The target is an S24/S26 family peptidase from an unclassified Pseudarthrobacter.

Target sequence: MIMFARVSTYRPGPGSSGAPSDETVKRVLGLPGCLGIYYLLGKDNKSLSITLWGDEEALAGSKQQADKIRAETSAEQHMQILGVEEFEVLTQQLAD

Starting minibinder: SEQAERADAALERLHEEAVAIDMSDLSPEEKLKKAKALEKRIQEAAKGMDPEHKEQAGQLLAYVSVLQEKLEEEIEEEARQ

A model of the two together, with the target as the first chain:
């Protein structure tokens, strides 16, 4: 069950595809307790990454490695990191 | 607010400088020198910012630290050859 999320906001830079590499996705999904990831591209030259976690300890324990992956990804794609926020998931539902 | 907009603009310019260093034709040694100077400028700029923009500056410092680590590795590799 997904209980927590970390949302990172970016401004894509020159040459950025806005999508993470397969390697980056694998690194994030390999962090203990990571349940998933979304990358979103907005129309106002912003993108988001949303990482999903099963418990608060996994979210907190991942911070150091997540910060490093984020810095490396943003350096590779020349993205500006605009913010990093953490949330508790109150409702999760997908339509059939 | 005008202060938040000035902070946004300052961080955007500093980020563009970091990108320009990374993409330049300079030697790794010259890039590292510029990245270290930029790091200090980011730290100084952040002192006057609100907490939200201080967090953004911290993220930019992490970016510049990654750049420095890559450059240091390149310099060390060249020295071994």
């Amino acid at each position: 069950m997904i209980m927590f999320a970390r949302v990172s906001t970016y401004r894509p830079g020159p040459g950025s595809s806005g999508a993470p590499s397969d390697e980056t996705v694998k690194r994030v999904l390999g962090l203990p307790g990571c349940l998933g990831i979304y990358y979103l591209l907005g129309k106002d030259n912003k993108s988001l990454s949303i990482t999903l976690w099963g418990d608060e300890e996994a979210l907190a324990g991942s911070k150091q490695q997540a910060d490093k992956i984020r810095a490396e990804t943003s350096a590779e794609q020349h993205m500006q990191i605009l913010g990093v926020e953490e949330f508790e998931v109150l409702t999760q539902q997908l339509a059939d | 607010s005008e202060q938040a907009e000035r902070a946004d603009a300052a961080l955007e310019r500093l980020h563009e400088e970091a990108v320009a260093i990374d993409m330049s034709d300079l030697s790794p040694e010259e890039k590292l020198k510029k990245a270290k100077a930029l790091e200090k400028r980011i730290q100084e700029a952040a002192k006057g910012m609100d907490p939200e923009h201080k967090e953004q500056a911290g993220q930019l410092l992490a970016y510049v630290s990654v750049l420095q680590e890559k450059l240091e590795e390149e310099i060390e590799e060249e020295a071994r050859q």

All structures and binding effects described here are computed predictions, not measurements.

Is binding tighter or looser after the swaps L11D, D22S, Q59T and A62I?

Result: Looser, by prediction. In the starting binder, Asp22 hydrogen-bonds to target His78 and Gln59 rests against target Ile81, while Leu11 and Ala62 graze the surface. The variant cannot be placed reliably on the target. Shortening residues 22 and 59 may cost useful contacts, but no swap can be singled out. The starting design remains the current lead.

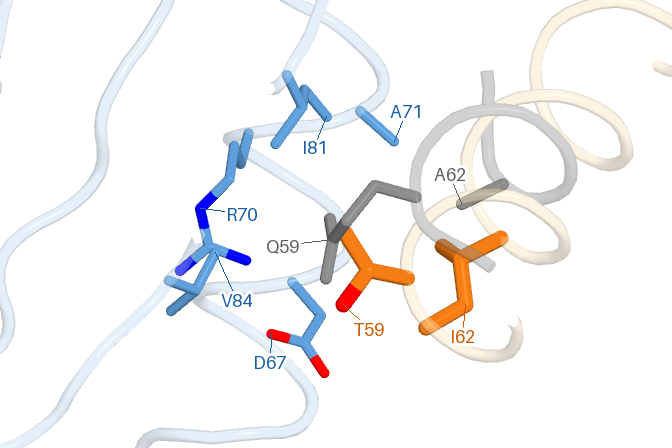
Q59T and A62I near target Ala71, Ile81 and Val84, with old side chains gray, new ones orange and target residues blue. Each close-up shows one of several predicted models, with close polar atoms joined by dashes; the discussion ignores those that don't recur across predictions.

Rank V66R against the current lead: which binds more strongly?

Result: The lead, by a wide predicted margin. Binder Val66 nestles against Ala71, Glu72 and Ala75 on a target helix. With arginine, no convincing binding mode emerges, probably because a long, charged side chain cannot fit so snug a spot.

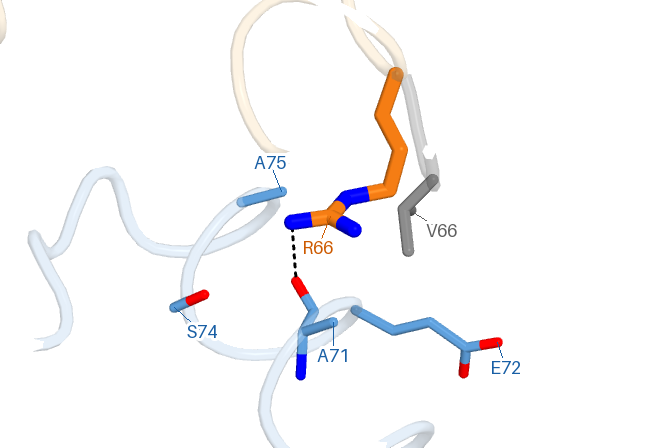
V66R beside target Ala71, Glu72, Ser74 and Ala75.

Do H15D and V19F undermine what the current lead does well?

Result: No, the variant is predicted to keep pace. At binder position 15, a hydrogen bond to the target's Met79 backbone gives way to one with Gln80. Binder residue 19 leaves target His78 for Gly13, Met79 and Gln80. The whole binder shifts: its Glu55 forms a salt bridge with target Lys63 and its Gln59 hydrogen-bonds to target Arg70, but its Gln56 loses hold of target Leu82. Gains and losses seem to cancel, and neither swap is kept.

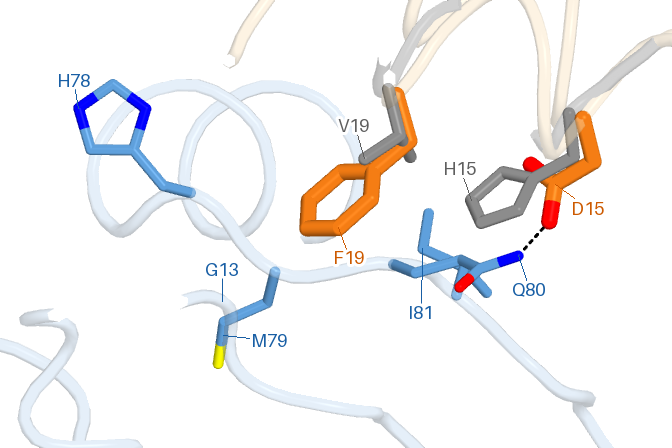
H15D and V19F near target Gly13, His78, Met79 and Gln80, with the old binder laid onto the new pose.

Would you call Q59Y a gain or a loss for binding?

Result: A predicted gain. Binder Gln59 leans on target Ile81 alone, whereas tyrosine also reaches Gly83 and Val84. Its broad ring probably covers this largely nonpolar strand better than a flexible amide can. This variant becomes the current lead.

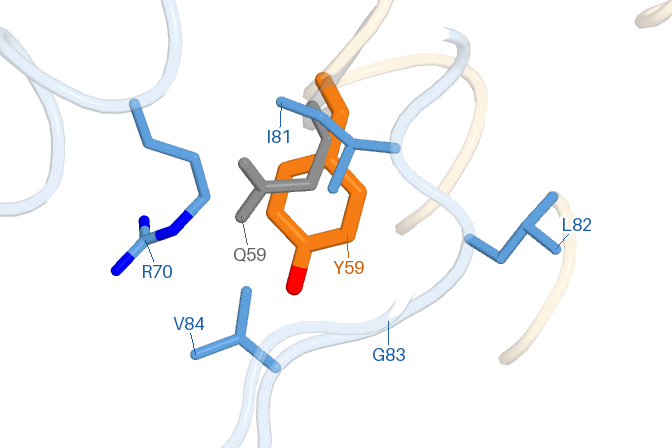
Q59Y alongside target Ile81, Gly83 and Val84.

How is binding affected by E5R, H15Y, A62S and S65G?

Result: Negatively, in the prediction. Binder Tyr15 retains histidine's contacts with target Met79 and Gln80, and adds packing and a backbone hydrogen bond at His78. Binder residue 62 still only brushes target Ala71, and residues 5 and 65 make no lasting contact. The contacts do not explain the loss, though glycine may destabilize the binder's third helix.

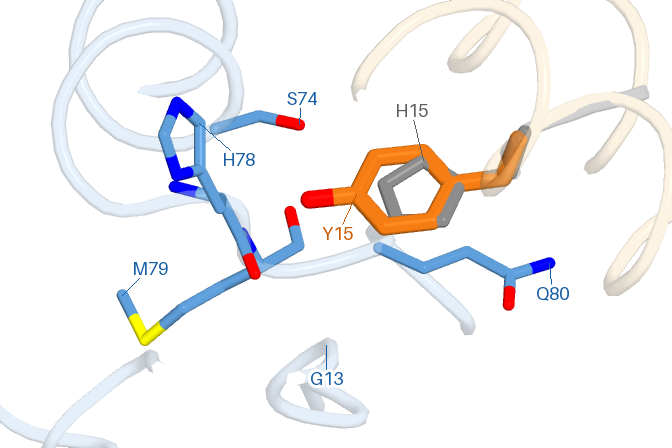
H15Y near target His78, Met79 and Gln80.

Tighter or looser binding after E76A?

Result: Neither, as modelled. Binder residue 76 makes no sustained contact with the target as either glutamate or alanine, which likely explains why removing its charge matters little. The lead stays unchanged.

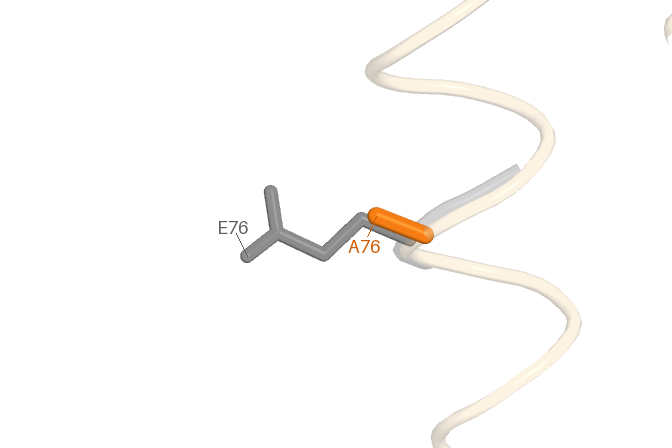
E76A, with no target residue close enough to draw.

Which binds more strongly, the current lead or a variant with H15Y and L60A?

Result: The lead is predicted to be stronger. Binder Tyr15 again adds a hydrogen bond to the target's His78 backbone, while residue 60 stays off the target before and after. Leu60 might support the binder's own fold, or Tyr15 might fit poorly among its present neighbors; the pair cannot separate these possibilities.

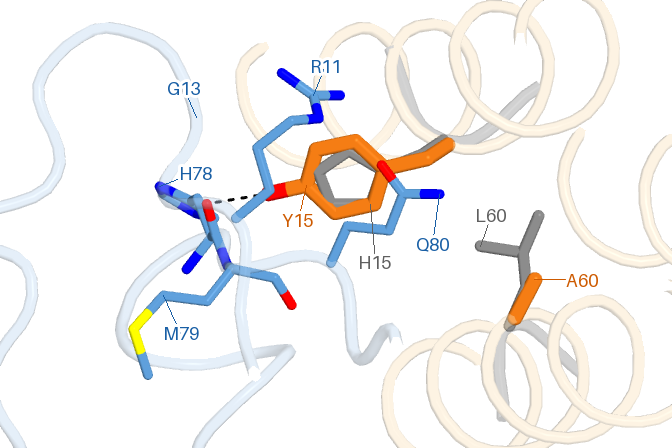
H15Y and L60A, with target His78, Met79 and Gln80.

Do E12L and V19P undermine the current lead's hold on the target?

Result: Yes, predicted binding falls sharply. In the lead, binder Glu12 forms a salt bridge with target Arg11, and binder Val19 lies against target His78. The variant has no dependable placement. Proline, which lacks the backbone hydrogen-bond donor a helix needs, plausibly distorts the first helix, though E12L may contribute.

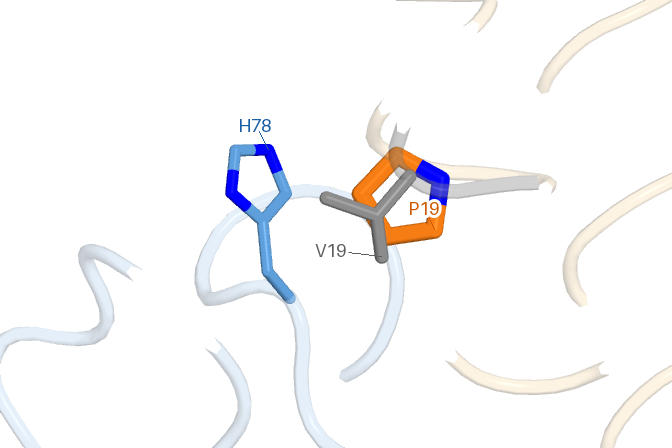
V19P near target His78, with the variant laid onto the earlier design's pose.

In your view, is R41K a gain or a loss?

Result: Seemingly a wash for predicted binding. The swap preserves a positive charge on the binder's second helix, where neither side chain steadily engages the target. It is not carried forward.

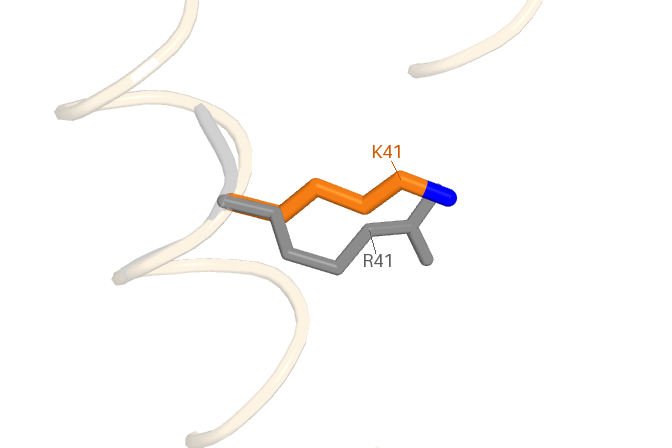
R41K, with no target residue near enough to show.

What do A62I and Y63W do to binding?

Result: They are expected to weaken it. Binder Ile62 presses on target Ala71, which alanine only skims. Binder Trp63 extends tyrosine's contact with target Ala75 to Ser74 and His78, and hydrogen-bonds to the backbones of Ser74 and Met79. Binder Asp22 gains a hydrogen bond to target His78, while binder His15 switches its backbone partner from target Met79 to His78. The added contacts do not account for the loss; two larger side chains may crowd the interface.

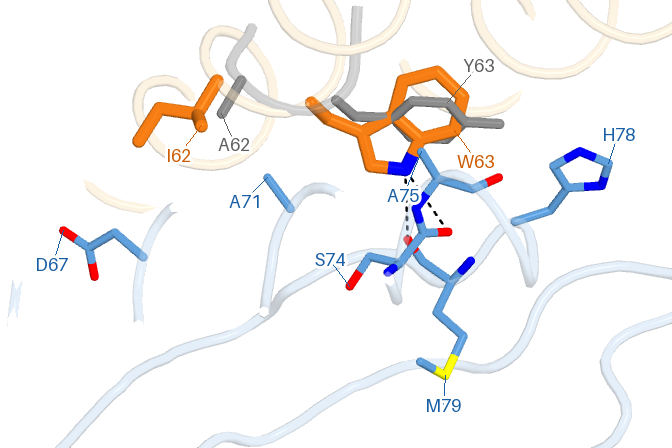
A62I and Y63W facing target Ala71, Ser74, Ala75, His78 and Met79.

Does E12G make binding tighter or looser?

Result: Neither, really, in the prediction. Binder Glu12 gives up its salt bridge with target Arg11, and glycine merely grazes target Gln80. The bridge therefore appears dispensable, although the lead retains Glu12.

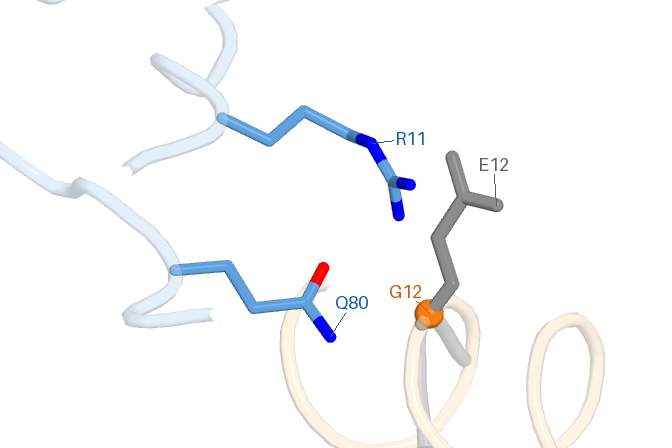
E12G near target Arg11 and Gln80.

Rank V66T against the current lead: which holds the target better?

Result: The lead has the stronger computed binding. Binder Thr66 keeps contact with target Ala75 but loses Ala71 and Glu72. Threonine is nearly valine's shape, with a hydroxyl replacing a methyl, so this site seems to need nonpolar character as well as modest size.

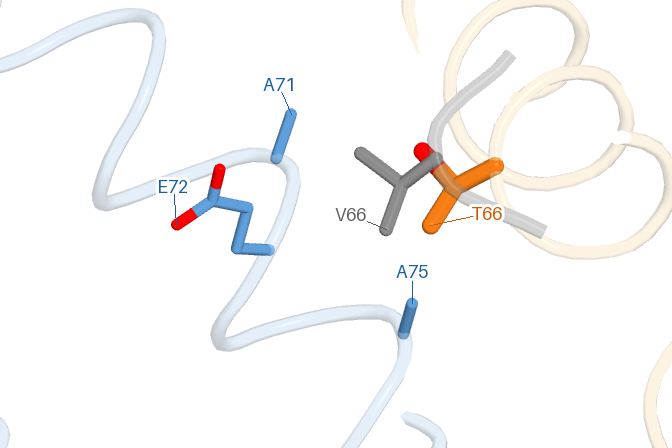
V66T beside target Ala71, Glu72 and Ala75.

Does V19L undermine what the current lead already achieves?

Result: Yes, the predicted loss is large. Binder residue 19 sits against target His78 as either valine or leucine, so the contacts offer no explanation. Perhaps leucine's extra length and different branching spoil a close fit.

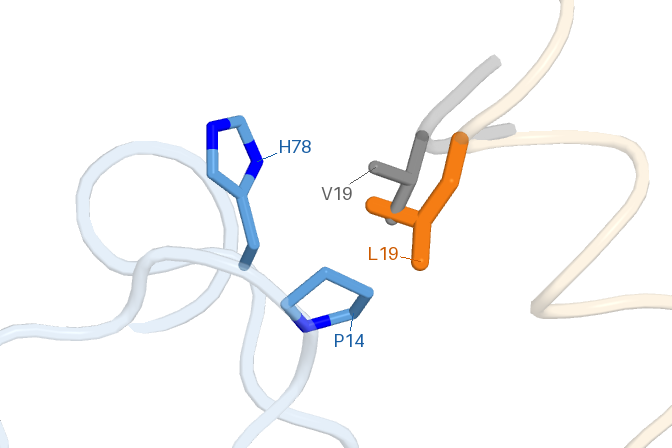
V19L near target Pro14 and His78.

Would you judge E12L with E55Y a gain or a loss?

Result: A heavy predicted loss. In the lead, binder Glu12 pairs with target Arg11 and binder Glu55 lightly touches target Val84; the variant finds no reliable bound arrangement. Since glycine is tolerated at position 12, losing the salt bridge is unlikely to be the whole cause. The new leucine, the new tyrosine or both could be responsible.

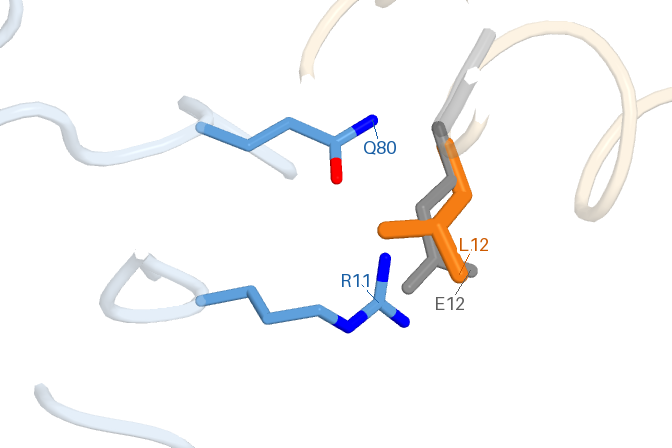
E12L near target Arg11 and Gln80.

How is binding affected by H15Y and Y63V?

Result: Very positively, by prediction. Binder Tyr15 hydrogen-bonds to the target backbone at His78 as well as Met79, and lies against both residues and Gln80. Binder Val63 keeps contact with target Ala75 and adds Ala71, while binder Asp22 gains a hydrogen bond to target His78.

Tyr15 makes the same contacts in two losing variants that retain Tyr63. Compact valine may suit the alanine-rich target helix better, or it may make room for Tyr15, but neither swap is tested alone. Both enter the current lead.

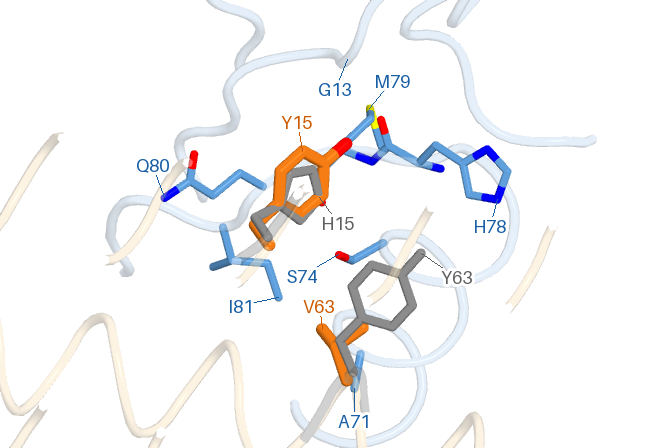
H15Y and Y63V with target Ala71, Ser74, His78, Met79 and Gln80.

Tighter or looser binding after Q3E, R13L, Y15D and A18M?

Result: Tighter, as modelled. Binder Asp15 gives up tyrosine's contacts with target His78 and Met79, including the backbone hydrogen bonds, and rests only on Gln80. Binder Val63 adds contact with target Ser74. Binder residues 3, 13 and 18 have no consistent target partners before or after. The contacts do not readily explain the gain, which might involve charge or helix stability. All four swaps are kept.

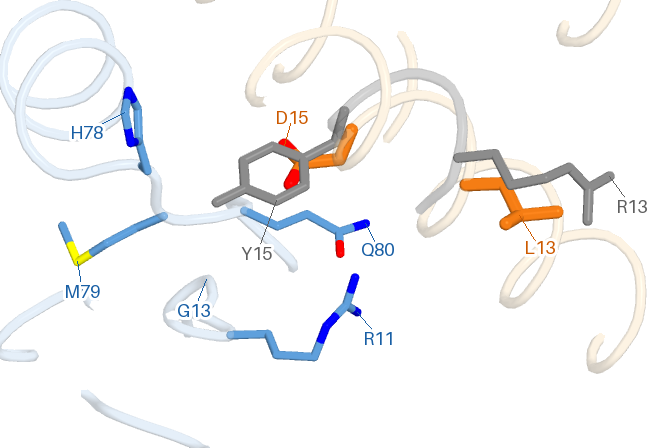
Y15D and R13L, with target Arg11, His78, Met79 and Gln80.

This last variant is the best overall, with a confidently modelled interface and far better predicted binding than the starting design. It carries Q3E, R13L, H15D, A18M, Q59Y and Y63V.

Final sequence: SEEAERADAALELLDEEMVAIDMSDLSPEEKLKKAKALEKRIQEAAKGMDPEHKEQAGYLLAVVSVLQEKLEEEIEEEARQ

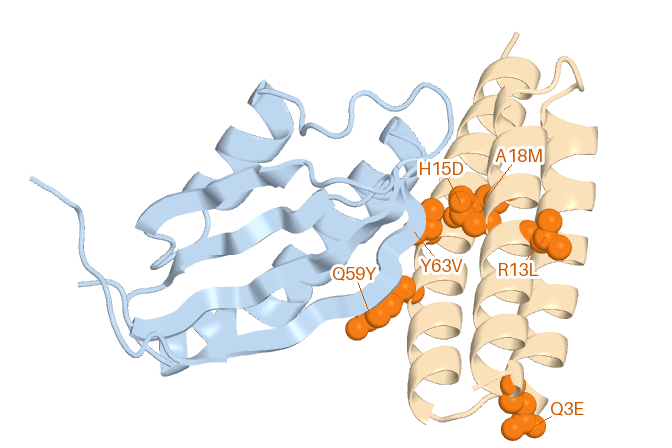
The final complex, with the target pale blue, the binder pale orange and side chains that differ from the start as orange spheres.

The predictions favor a binder whose third helix matches side-chain size to the target surface. An aromatic Tyr59 covers target Ile81, Gly83 and Val84, and is the only improvement isolated by a single swap. Beside it, polar binder Gln56 hydrogen-bonds to the target's Leu82 backbone. Small nonpolar valines at binder positions 63 and 66 suit the target helix around Ala71 and Ala75.

On the binder's first helix, the favored arrangement surrounds target His78 with compact Val19, nonpolar Met23 and hydrogen-bonding Asp22. Binder position 15 depends on context, with aspartate against target Gln80 in the best design, and the salt bridge from binder position 12 appears optional.

The predictions argue against arginine or threonine at binder position 66 and leucine at 19. With less certainty, because the swaps come in groups, they also discourage proline at 19, added bulk at both 62 and 63, and E12L combined with E55Y. Across this surface, a comfortable fit seems to count for more than extra hydrogen bonds.